Editing an Antibody Fv Against the Cell Filamentation Protein Fic

The target was the bacterial cell filamentation protein Fic.

Target sequence: MQQSNIILYNTPQGQVNIEVVFQGETFWLTQKRMAELFGVEVPAISKHLNNIYETGELQKEATISILETVQNEGSRKVIRKLEFYNLDSVIAVGYSVNSYQATN

Starting Fv, with heavy (HC) and light (LC) chains each numbered sequentially: VH: EVQLQQSGPELVQPGASVKISCKTSGYTFTDYVVHWVKQSHGKSLEWIGGIDPEKDITSYKQSFKDKATLTVDKSSSTAYMELNSLTSEDSAVYYCATLALEYWGQGTLVTVSA VL: DILLTQSPAILSVSPGERVSFSCRASQSIEDYLHWFQQRINGSPRLLIEYASTLASGIPSRFSGSGSGTDFTLTINSVESEDIADYYCQQGFGPFLTFGSGTKLEIK

Here is the predicted structure of the unmutated complex.
Amino acid sequence: MQQSNIILYNTPQGQVNIEVVFQGETFWLTQKRMAELFGVEVPAISKHLNNIYETGELQKEATISILETVQNEGSRKVIRKLEFYNLDSVIAVGYSVNSYQATN
Amino acid sequence: EVQLQQSGPELVQPGASVKISCKTSGYTFTDYVVHWVKQSHGKSLEWIGGIDPEKDITSYKQSFKDKATLTVDKSSSTAYMELNSLTSEDSAVYYCATLALEYWGQGTLVTVSA
Amino acid sequence: DILLTQSPAILSVSPGERVSFSCRASQSIEDYLHWFQQRINGSPRLLIEYASTLASGIPSRFSGSGSGTDFTLTINSVESEDIADYYCQQGFGPFLTFGSGTKLEIK
Repeated sequence: MQQSNIILYNTPQGQVNIEVVFQGETFWLTQKRMAELFGVEVPAISKHLNNIYETGELQKEATISILETVQNEGSRKVIRKLEFYNLDSVIAVGYSVNSYQATN
Repeated sequence: EVQLQQSGPELVQPGASVKISCKTSGYTFTDYVVHWVKQSHGKSLEWIGGIDPEKDITSYKQSFKDKATLTVDKSSSTAYMELNSLTSEDSAVYYCATLALEYWGQGTLVTVSA
Repeated sequence: DILLTQSPAILSVSPGERVSFSCRASQSIEDYLHWFQQRINGSPRLLIEYASTLASGIPSRFSGSGSGTDFTLTINSVESEDIADYYCQQGFGPFLTFGSGTKLEIK
């Protein structure tokens, strides 16, 4: 079984496939995947996350991890850092996004 | 010439704390995660955790969450690992490594004596 | 946690022989498997990254293969300088793990 999983999520506009990583007894998503899941742009996800962590609703060290990825661009090896957010972060963002949309 | 220079060996008493340094040079410190790895005598390598120096984001193996604390000092391009409440099981060589584990420090021997 | 099982624990071969090291993952890690060499009193040295890509400065007698759960490191013709411990390491996801290691001895 591949470590990454696809979660099928139904919206009024159709079905959305979200790729997730299962490790450490929880699921991990990037900000890009959260943006796809919630139907918003990445900057909006980033703003919601900043608010969640600045208010102390979640702790970064319990909910964020870093993955280094290596990409070969022609003859060059490029190492990129990628932030992953666990299920608790995703749930908190979901409440924040839904609350924002309800007041608009 | 990526180089990781670790602090020297430590001989400490049970219950004490120790802070190991890993001074880096030859690359942009904030671009890469610094990893820490434990190796007990006669045993395999064990990943402790990693820290992103840019954002101070840490990841820990579950068994080390209450044992190790990873920090960085950007101004000196130095990573640190503090080990608390030391026991004989913490006696080991500790390595720092970066650029996706391509470059390693020389190791720091920690000996916890009764 | 993703477990990496290496076998055998010890390989004992004559110089010039071909030797293979086995690493098995407890779940698919695609090709995110790396191999390290550690000589006595030395730091780990990256040999192979991403299952089969030779790291910079590593002799061509080393090669790696596999994907998913089963991986192999091969030394085509063993030399005395290859006396070392060999570890596999997975980087699939945010938490890294190492295998238990295989010690290479030269008869």

All structures and binding effects described here were predicted by computation, and none was measured.

Round 1. HC Ser59→Asn + LC Phe95→Ser changed a serine in CDR-H2 that hydrogen-bonded to the backbone of target Ile66, and a phenylalanine in CDR-L3 that lay against target Gln23 and Trp28, its backbone bonded to Gln23. The predicted outcome was a loss of binding, and the starting design was retained. The variant could not be placed reliably on the target, so its contacts offered no explanation. Losing a large hydrophobic side chain may have mattered, but either edit could have been responsible.

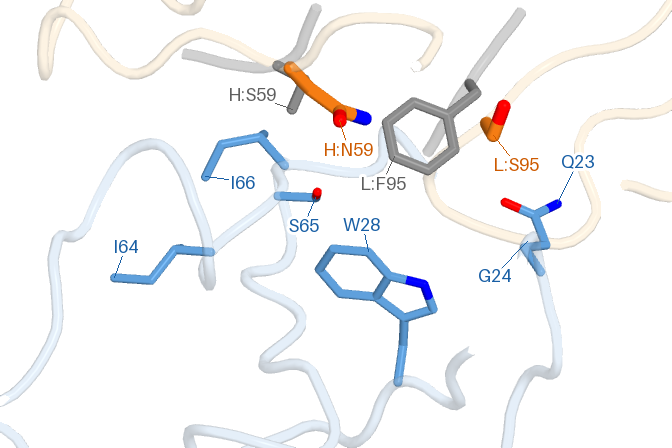
HC Ser59→Asn + LC Phe95→Ser near target Gln23, Trp28 and Ile66, with old side chains in gray, new ones in orange and target residues in blue. Dashes in these pictures mark polar contacts in a single prediction; some don't hold up in repeat predictions, and the text doesn't count them.

Round 2. HC Tyr32→His + HC Val33→Leu altered neighbors in CDR-H1. The tyrosine had rested on target Ile79, while the valine had touched target Ile66, Glu68 and Lys81 and made a backbone hydrogen bond to Glu68. The variant showed better predicted binding and became the best design so far. HC His32 stayed against Ile79 and added a hydrogen bond to Glu68, while HC Leu33 kept the valine's contacts except with Lys81. Target Glu68 lost its bond to HC His35 but gained one to the backbone of HC Ala100, and HC Leu99 met Ile79. A ring that can donate a hydrogen bond plausibly suited this mixed acidic and nonpolar patch, although neither edit was tested alone.

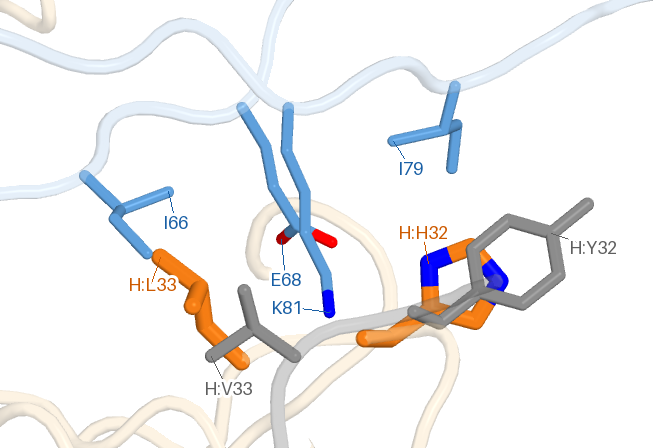
HC Tyr32→His + HC Val33→Leu beside target Ile66, Glu68, Ile79 and Lys81.

Round 3. LC Ala55→Glu + LC Phe95→Leu replaced a CDR-L2 alanine that had no lasting target contact and the phenylalanine beside target Gln23 and Trp28. Relative to the best design so far, predicted affinity was raised, and both edits were carried forward. LC Glu55 formed a salt bridge with target Lys77, already paired with HC Glu102 and LC Glu49. LC Leu95 gave up Trp28 but kept its contact and backbone bond with Gln23, and LC Asp1 bonded to the backbone of target Gly24. The added charge pairing was a plausible source of the gain, though the leucine may have contributed.

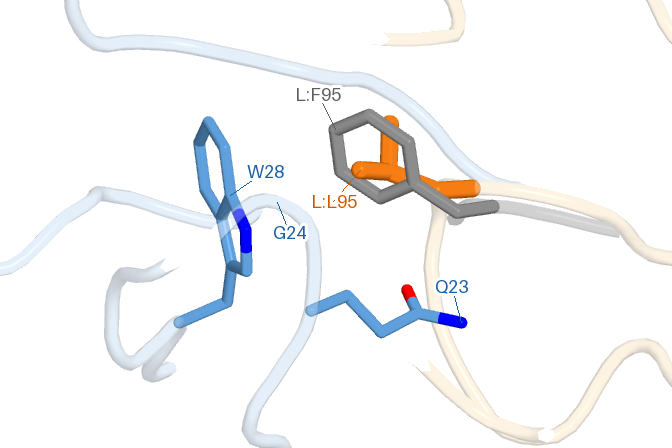
LC Phe95→Leu beside target Gln23, Gly24 and Trp28.

Round 4. HC Asp52→Ala + HC Leu99→Ile changed a CDR-H2 aspartate that touched target Ile66 and formed a salt bridge with target Lys81, and a CDR-H3 leucine that leaned on target Ile79. The computed outcome was a loss of binding, and the pair was dropped. HC Ala52 only grazed Ile66, while HC Ile99 and its neighbor HC Ala100 no longer fitted closely against Ile79. The loss of the salt bridge, of snug packing, or of both probably accounted for the result.

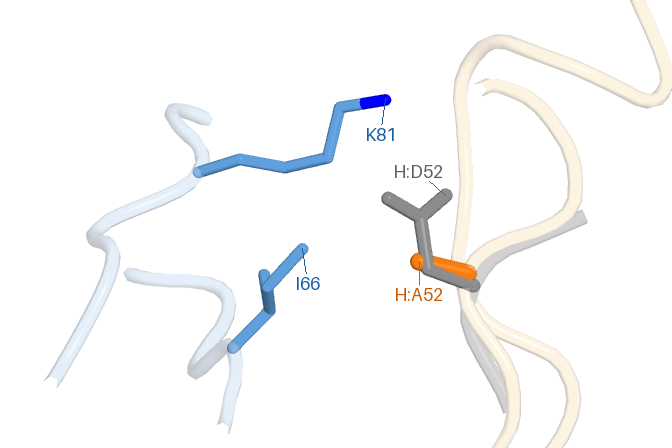
HC Asp52→Ala near target Ile66 and Lys81.

Round 5. HC Asp31→Glu lengthened a CDR-H1 side chain that only brushed target Glu68 and Lys81. The variant showed essentially unchanged binding in the prediction and was not adopted. The glutamate remained just as peripheral, which suggested that extra reach with the same charge found nothing useful here.

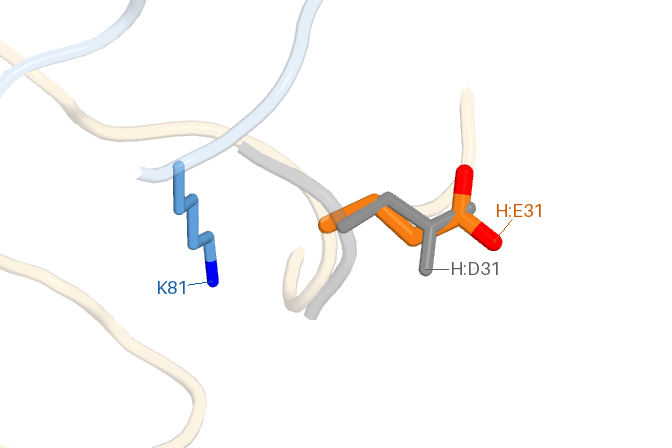
HC Asp31→Glu near target Lys81.

Round 6. HC Glu54→Ile replaced a CDR-H2 glutamate that formed a salt bridge with target Lys81. Predicted affinity was neither clearly raised nor lowered, and the glutamate stayed. The isoleucine made only marginal contact with the lysine. The bridge was apparently dispensable, perhaps because an exposed ion pair gains little in competition with water and HC Asp52 was still available to Lys81.

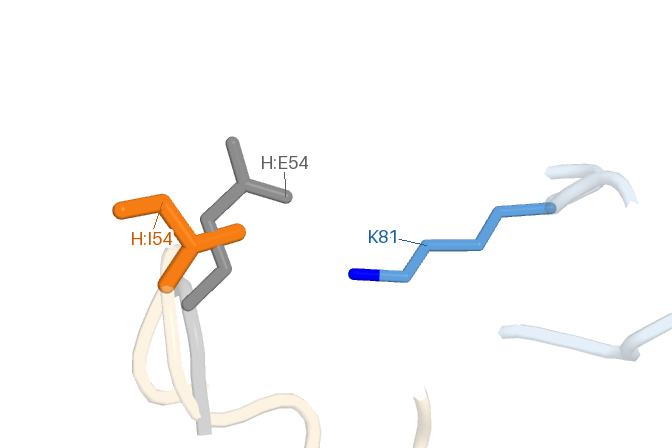
HC Glu54→Ile near target Lys81.

Round 7. LC Pro94→Ile exchanged a CDR-L3 proline that nestled against target Trp28, Ser65 and Phe84. The modelled outcome was a loss of binding, so the proline was kept. The isoleucine touched the same residues and added a backbone hydrogen bond to target Gln23, but LC Asp1 lost target Gly24 and LC Glu49 lost target Val70. Hydrophobicity alone seemed insufficient, and the proline's ring may have held the loop in a favorable shape.

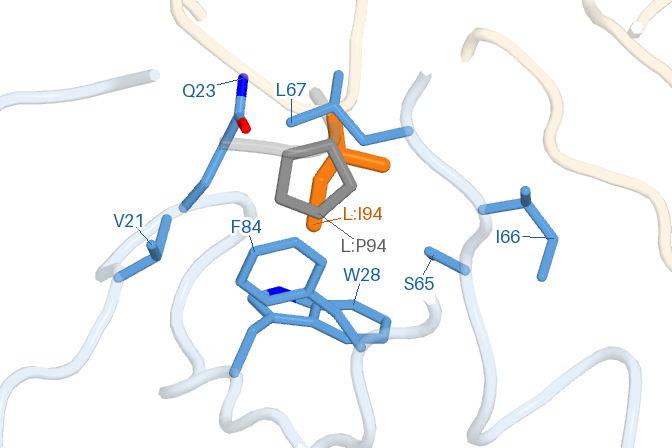
LC Pro94→Ile among target Gln23, Trp28, Ser65 and Phe84.

Round 8. LC Glu49→Arg + LC Pro94→Asp changed the same proline and a framework glutamate that touched target Val70 and paired with target Lys77. The variant showed poorer predicted binding and was set aside. The Fv shifted on the target, with LC Arg49 still against Val70 but now placing positive charge near Lys77. LC Asp94 lost the aromatic contacts and only skimmed target Gln23 and Ser65. Charge repulsion and the loss of the proline were both plausible causes.

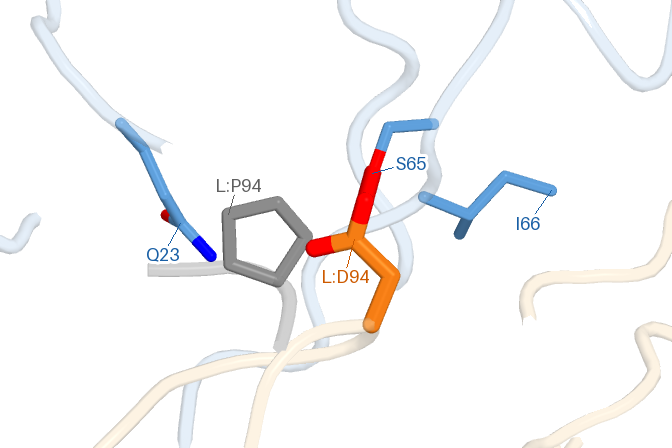
LC Pro94→Asp near target Gln23, Ser65 and Ile66, with the old binder superposed on the new pose.

Round 9. HC Leu33→Phe + HC Ala100→Leu enlarged two residues whose backbones bonded to target Glu68. The leucine also touched target Ile66 and Glu68, and the alanine target Ile79. Computed affinity was lowered, and neither edit was kept. HC Phe33 reached additionally to target Leu67 and Lys81, but HC Leu100 lost the backbone bond, HC Asp52 left Ile66, and HC Ile57 left target Ile64. The added bulk probably disturbed an already close fit along this target strand.

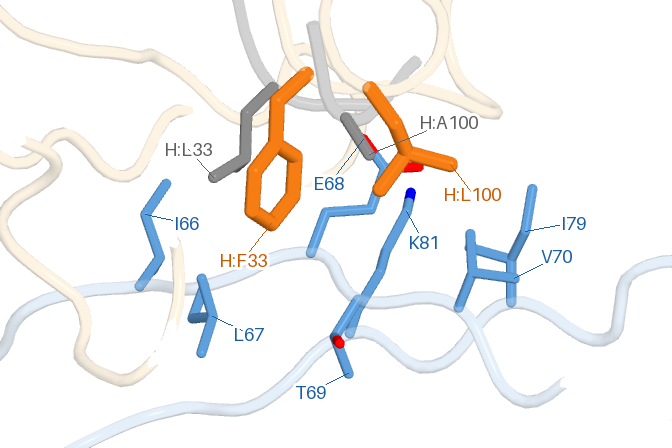
HC Leu33→Phe + HC Ala100→Leu against target Ile66, Leu67, Glu68, Ile79 and Lys81.

Round 10. HC Asp52→Leu + HC Ile57→Val altered the aspartate that met target Ile66 and Lys81, and a CDR-H2 isoleucine lying on target Ile64 and Ile66. The predicted outcome was no real change in binding, so the best design so far stood. Both new residues kept their predecessors' packing partners, although the salt bridges from HC positions 52 and 54 to Lys81 disappeared. The backbone bond to that lysine passed from HC Thr30 to HC Asp31. Read with round 4, this suggested that nonpolar contact at position 52 could substitute for charge pairing, though both rounds included another edit.

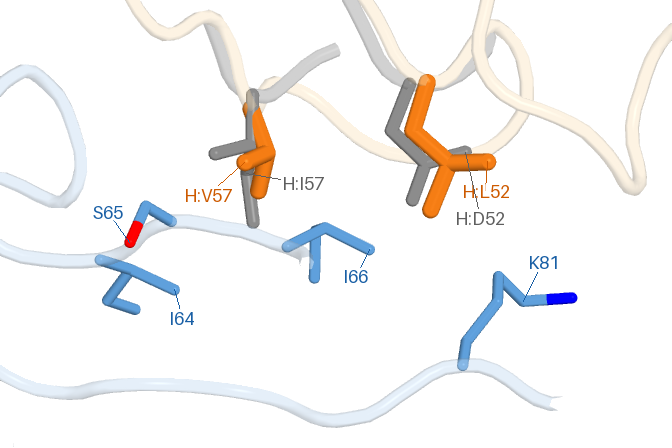
HC Asp52→Leu + HC Ile57→Val beside target Ile64, Ile66 and Lys81.

Round 11. LC Gly93→Ile added a side chain to a CDR-L3 position that had only faint contact with target Val21, Gln23 and Leu67. The variant showed better predicted binding and became the best design so far. The isoleucine settled against Gln23, as did LC Asp1, while the backbone of LC Ile2 bonded to that glutamine and HC Leu33 reached Leu67. The branched side chain probably filled unused space, and may have stiffened CDR-L3 beside this target loop.

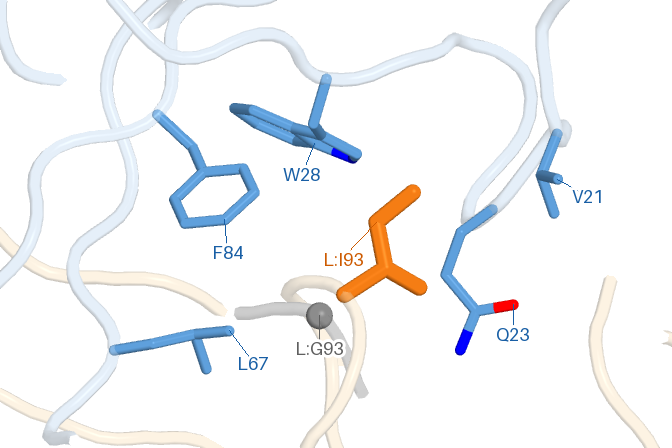
LC Gly93→Ile near target Val21, Gln23 and Leu67.

Round 12. LC Leu96→Glu + LC Thr97→Ile changed a CDR-L3 leucine in slight contact with target Leu67 and a threonine hydrogen-bonded to target Gln23. Modelled affinity was lowered, and the pair was discarded. LC Ile97, lacking a hydroxyl, had no lasting target contact, and LC Glu96 brought a charge near the nonpolar Leu67. LC Asp1 also let go of target Gln23 and Gly24. Either edit could have loosened the network around Gln23.

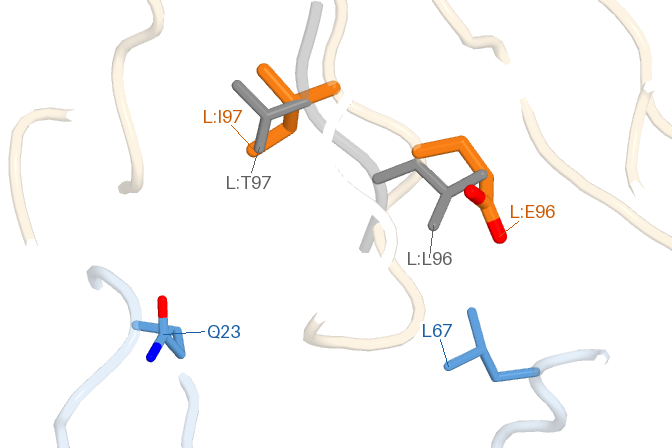
LC Leu96→Glu + LC Thr97→Ile near target Gln23 and Leu67.

Round 13. HC Ser59→Glu replaced a serine that by then hydrogen-bonded to target Ser65. The predicted outcome was a loss of binding, and the serine remained. The glutamate kept that bond and added close contact with Ser65, so its own contacts did not explain the loss. Elsewhere, LC Asp1 and LC Ile2 lost their hold on the target loop at Gln23 and Gly24. A longer side chain may have changed how the Fv sat, a reading compatible with the asparagine in round 1.

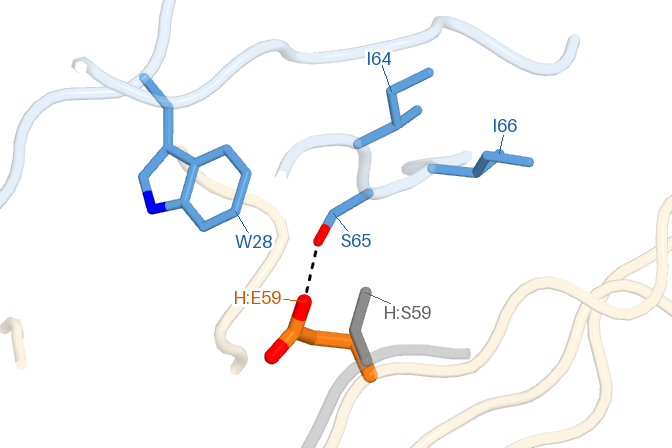
HC Ser59→Glu beside target Ile64, Ser65 and Ile66.

Round 14. HC Ile57→Met exchanged the branched residue resting on target Ile64 and Ile66 for a longer, flexible one. The variant showed poorer computed binding and was not retained. The methionine kept those partners and also reached target Lys60, leaving no obvious contact to blame. Since valine had been tolerated in round 10, the site may have preferred a compact, β-branched shape.

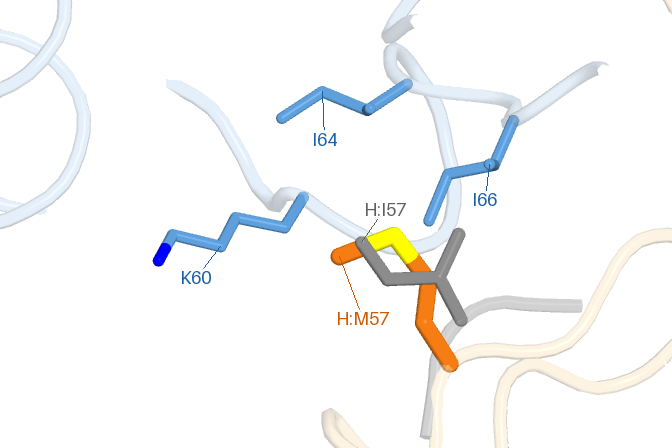
HC Ile57→Met near target Lys60, Ile64 and Ile66.

Round 15. HC Asp31→Glu + LC Pro94→Ser changed the aspartate at the edge of target Glu68 and Lys81, and the proline then enclosed by target Trp28, Ser65, Leu67 and Phe84. Predicted affinity was lowered, and the best design so far was left as it was. HC Glu31 stayed peripheral, while LC Ser94 traded the proline's packing for a backbone bond to Ser65. Because the HC edit alone had made little difference in round 5, losing the proline was the likelier cause.

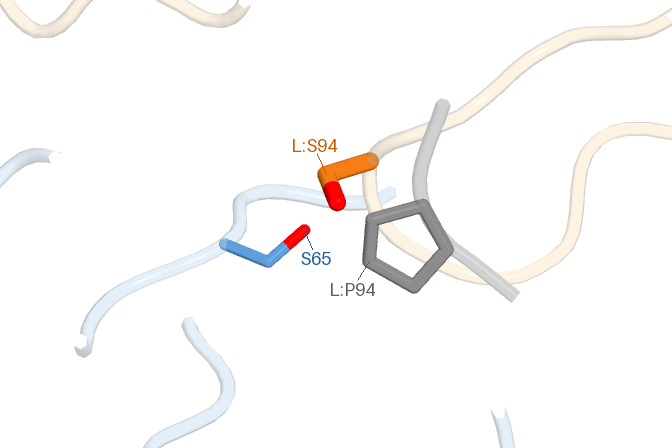
LC Pro94→Ser beside target Ser65, with the old binder superposed on the new pose.

The best design overall was that of round 11, carrying HC Tyr32→His + HC Val33→Leu + LC Ala55→Glu + LC Gly93→Ile + LC Phe95→Leu. It was predicted to bind far better than the starting design, with moderate confidence in the modelled interface.

Final sequence: VH: EVQLQQSGPELVQPGASVKISCKTSGYTFTDHLVHWVKQSHGKSLEWIGGIDPEKDITSYKQSFKDKATLTVDKSSSTAYMELNSLTSEDSAVYYCATLALEYWGQGTLVTVSA VL: DILLTQSPAILSVSPGERVSFSCRASQSIEDYLHWFQQRINGSPRLLIEYASTLESGIPSRFSGSGSGTDFTLTINSVESEDIADYYCQQGFIPLLTFGSGTKLEIK

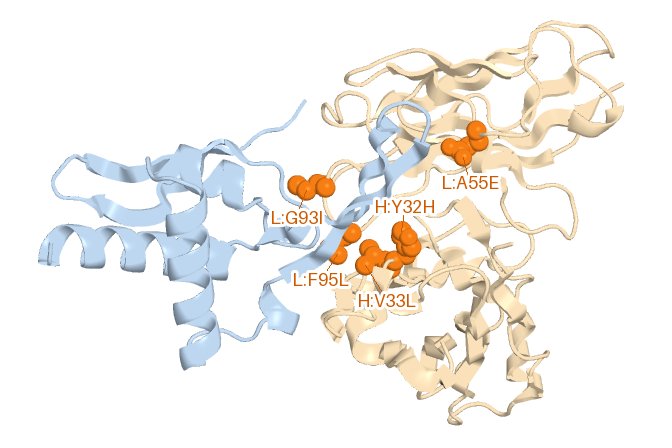
The whole final complex, with the target in pale blue, the binder in pale orange and the side chains that differ from the start as orange spheres.

The predictions favored a close fit along the target strand from Ile64 to Val70 and against target Ile79. That meant a compact, branched residue at HC 57, a small hydroxyl at HC 59, histidine and leucine at HC 32 and 33, and leucine and alanine at HC 99 and 100, with the backbones of HC 33 and 100 bonded to target Glu68. Target Lys77 was best met by acidic residues at HC 102, LC 49 and LC 55, whereas the salt bridges to target Lys81 appeared replaceable if packing was preserved. Around target Gln23, the favored CDR-L3 had aliphatic residues at LC 93 and 95, a hydrogen-bonding threonine at LC 97, and proline at LC 94 against target Trp28 and Phe84.

The predictions counseled against replacing that proline or lengthening HC 57 or 59. With less certainty, because the edits came in pairs, they also disfavored positive charge near target Lys77, a charge beside target Leu67, added bulk at HC 33 and 100, and very small side chains at HC 52 or LC 95.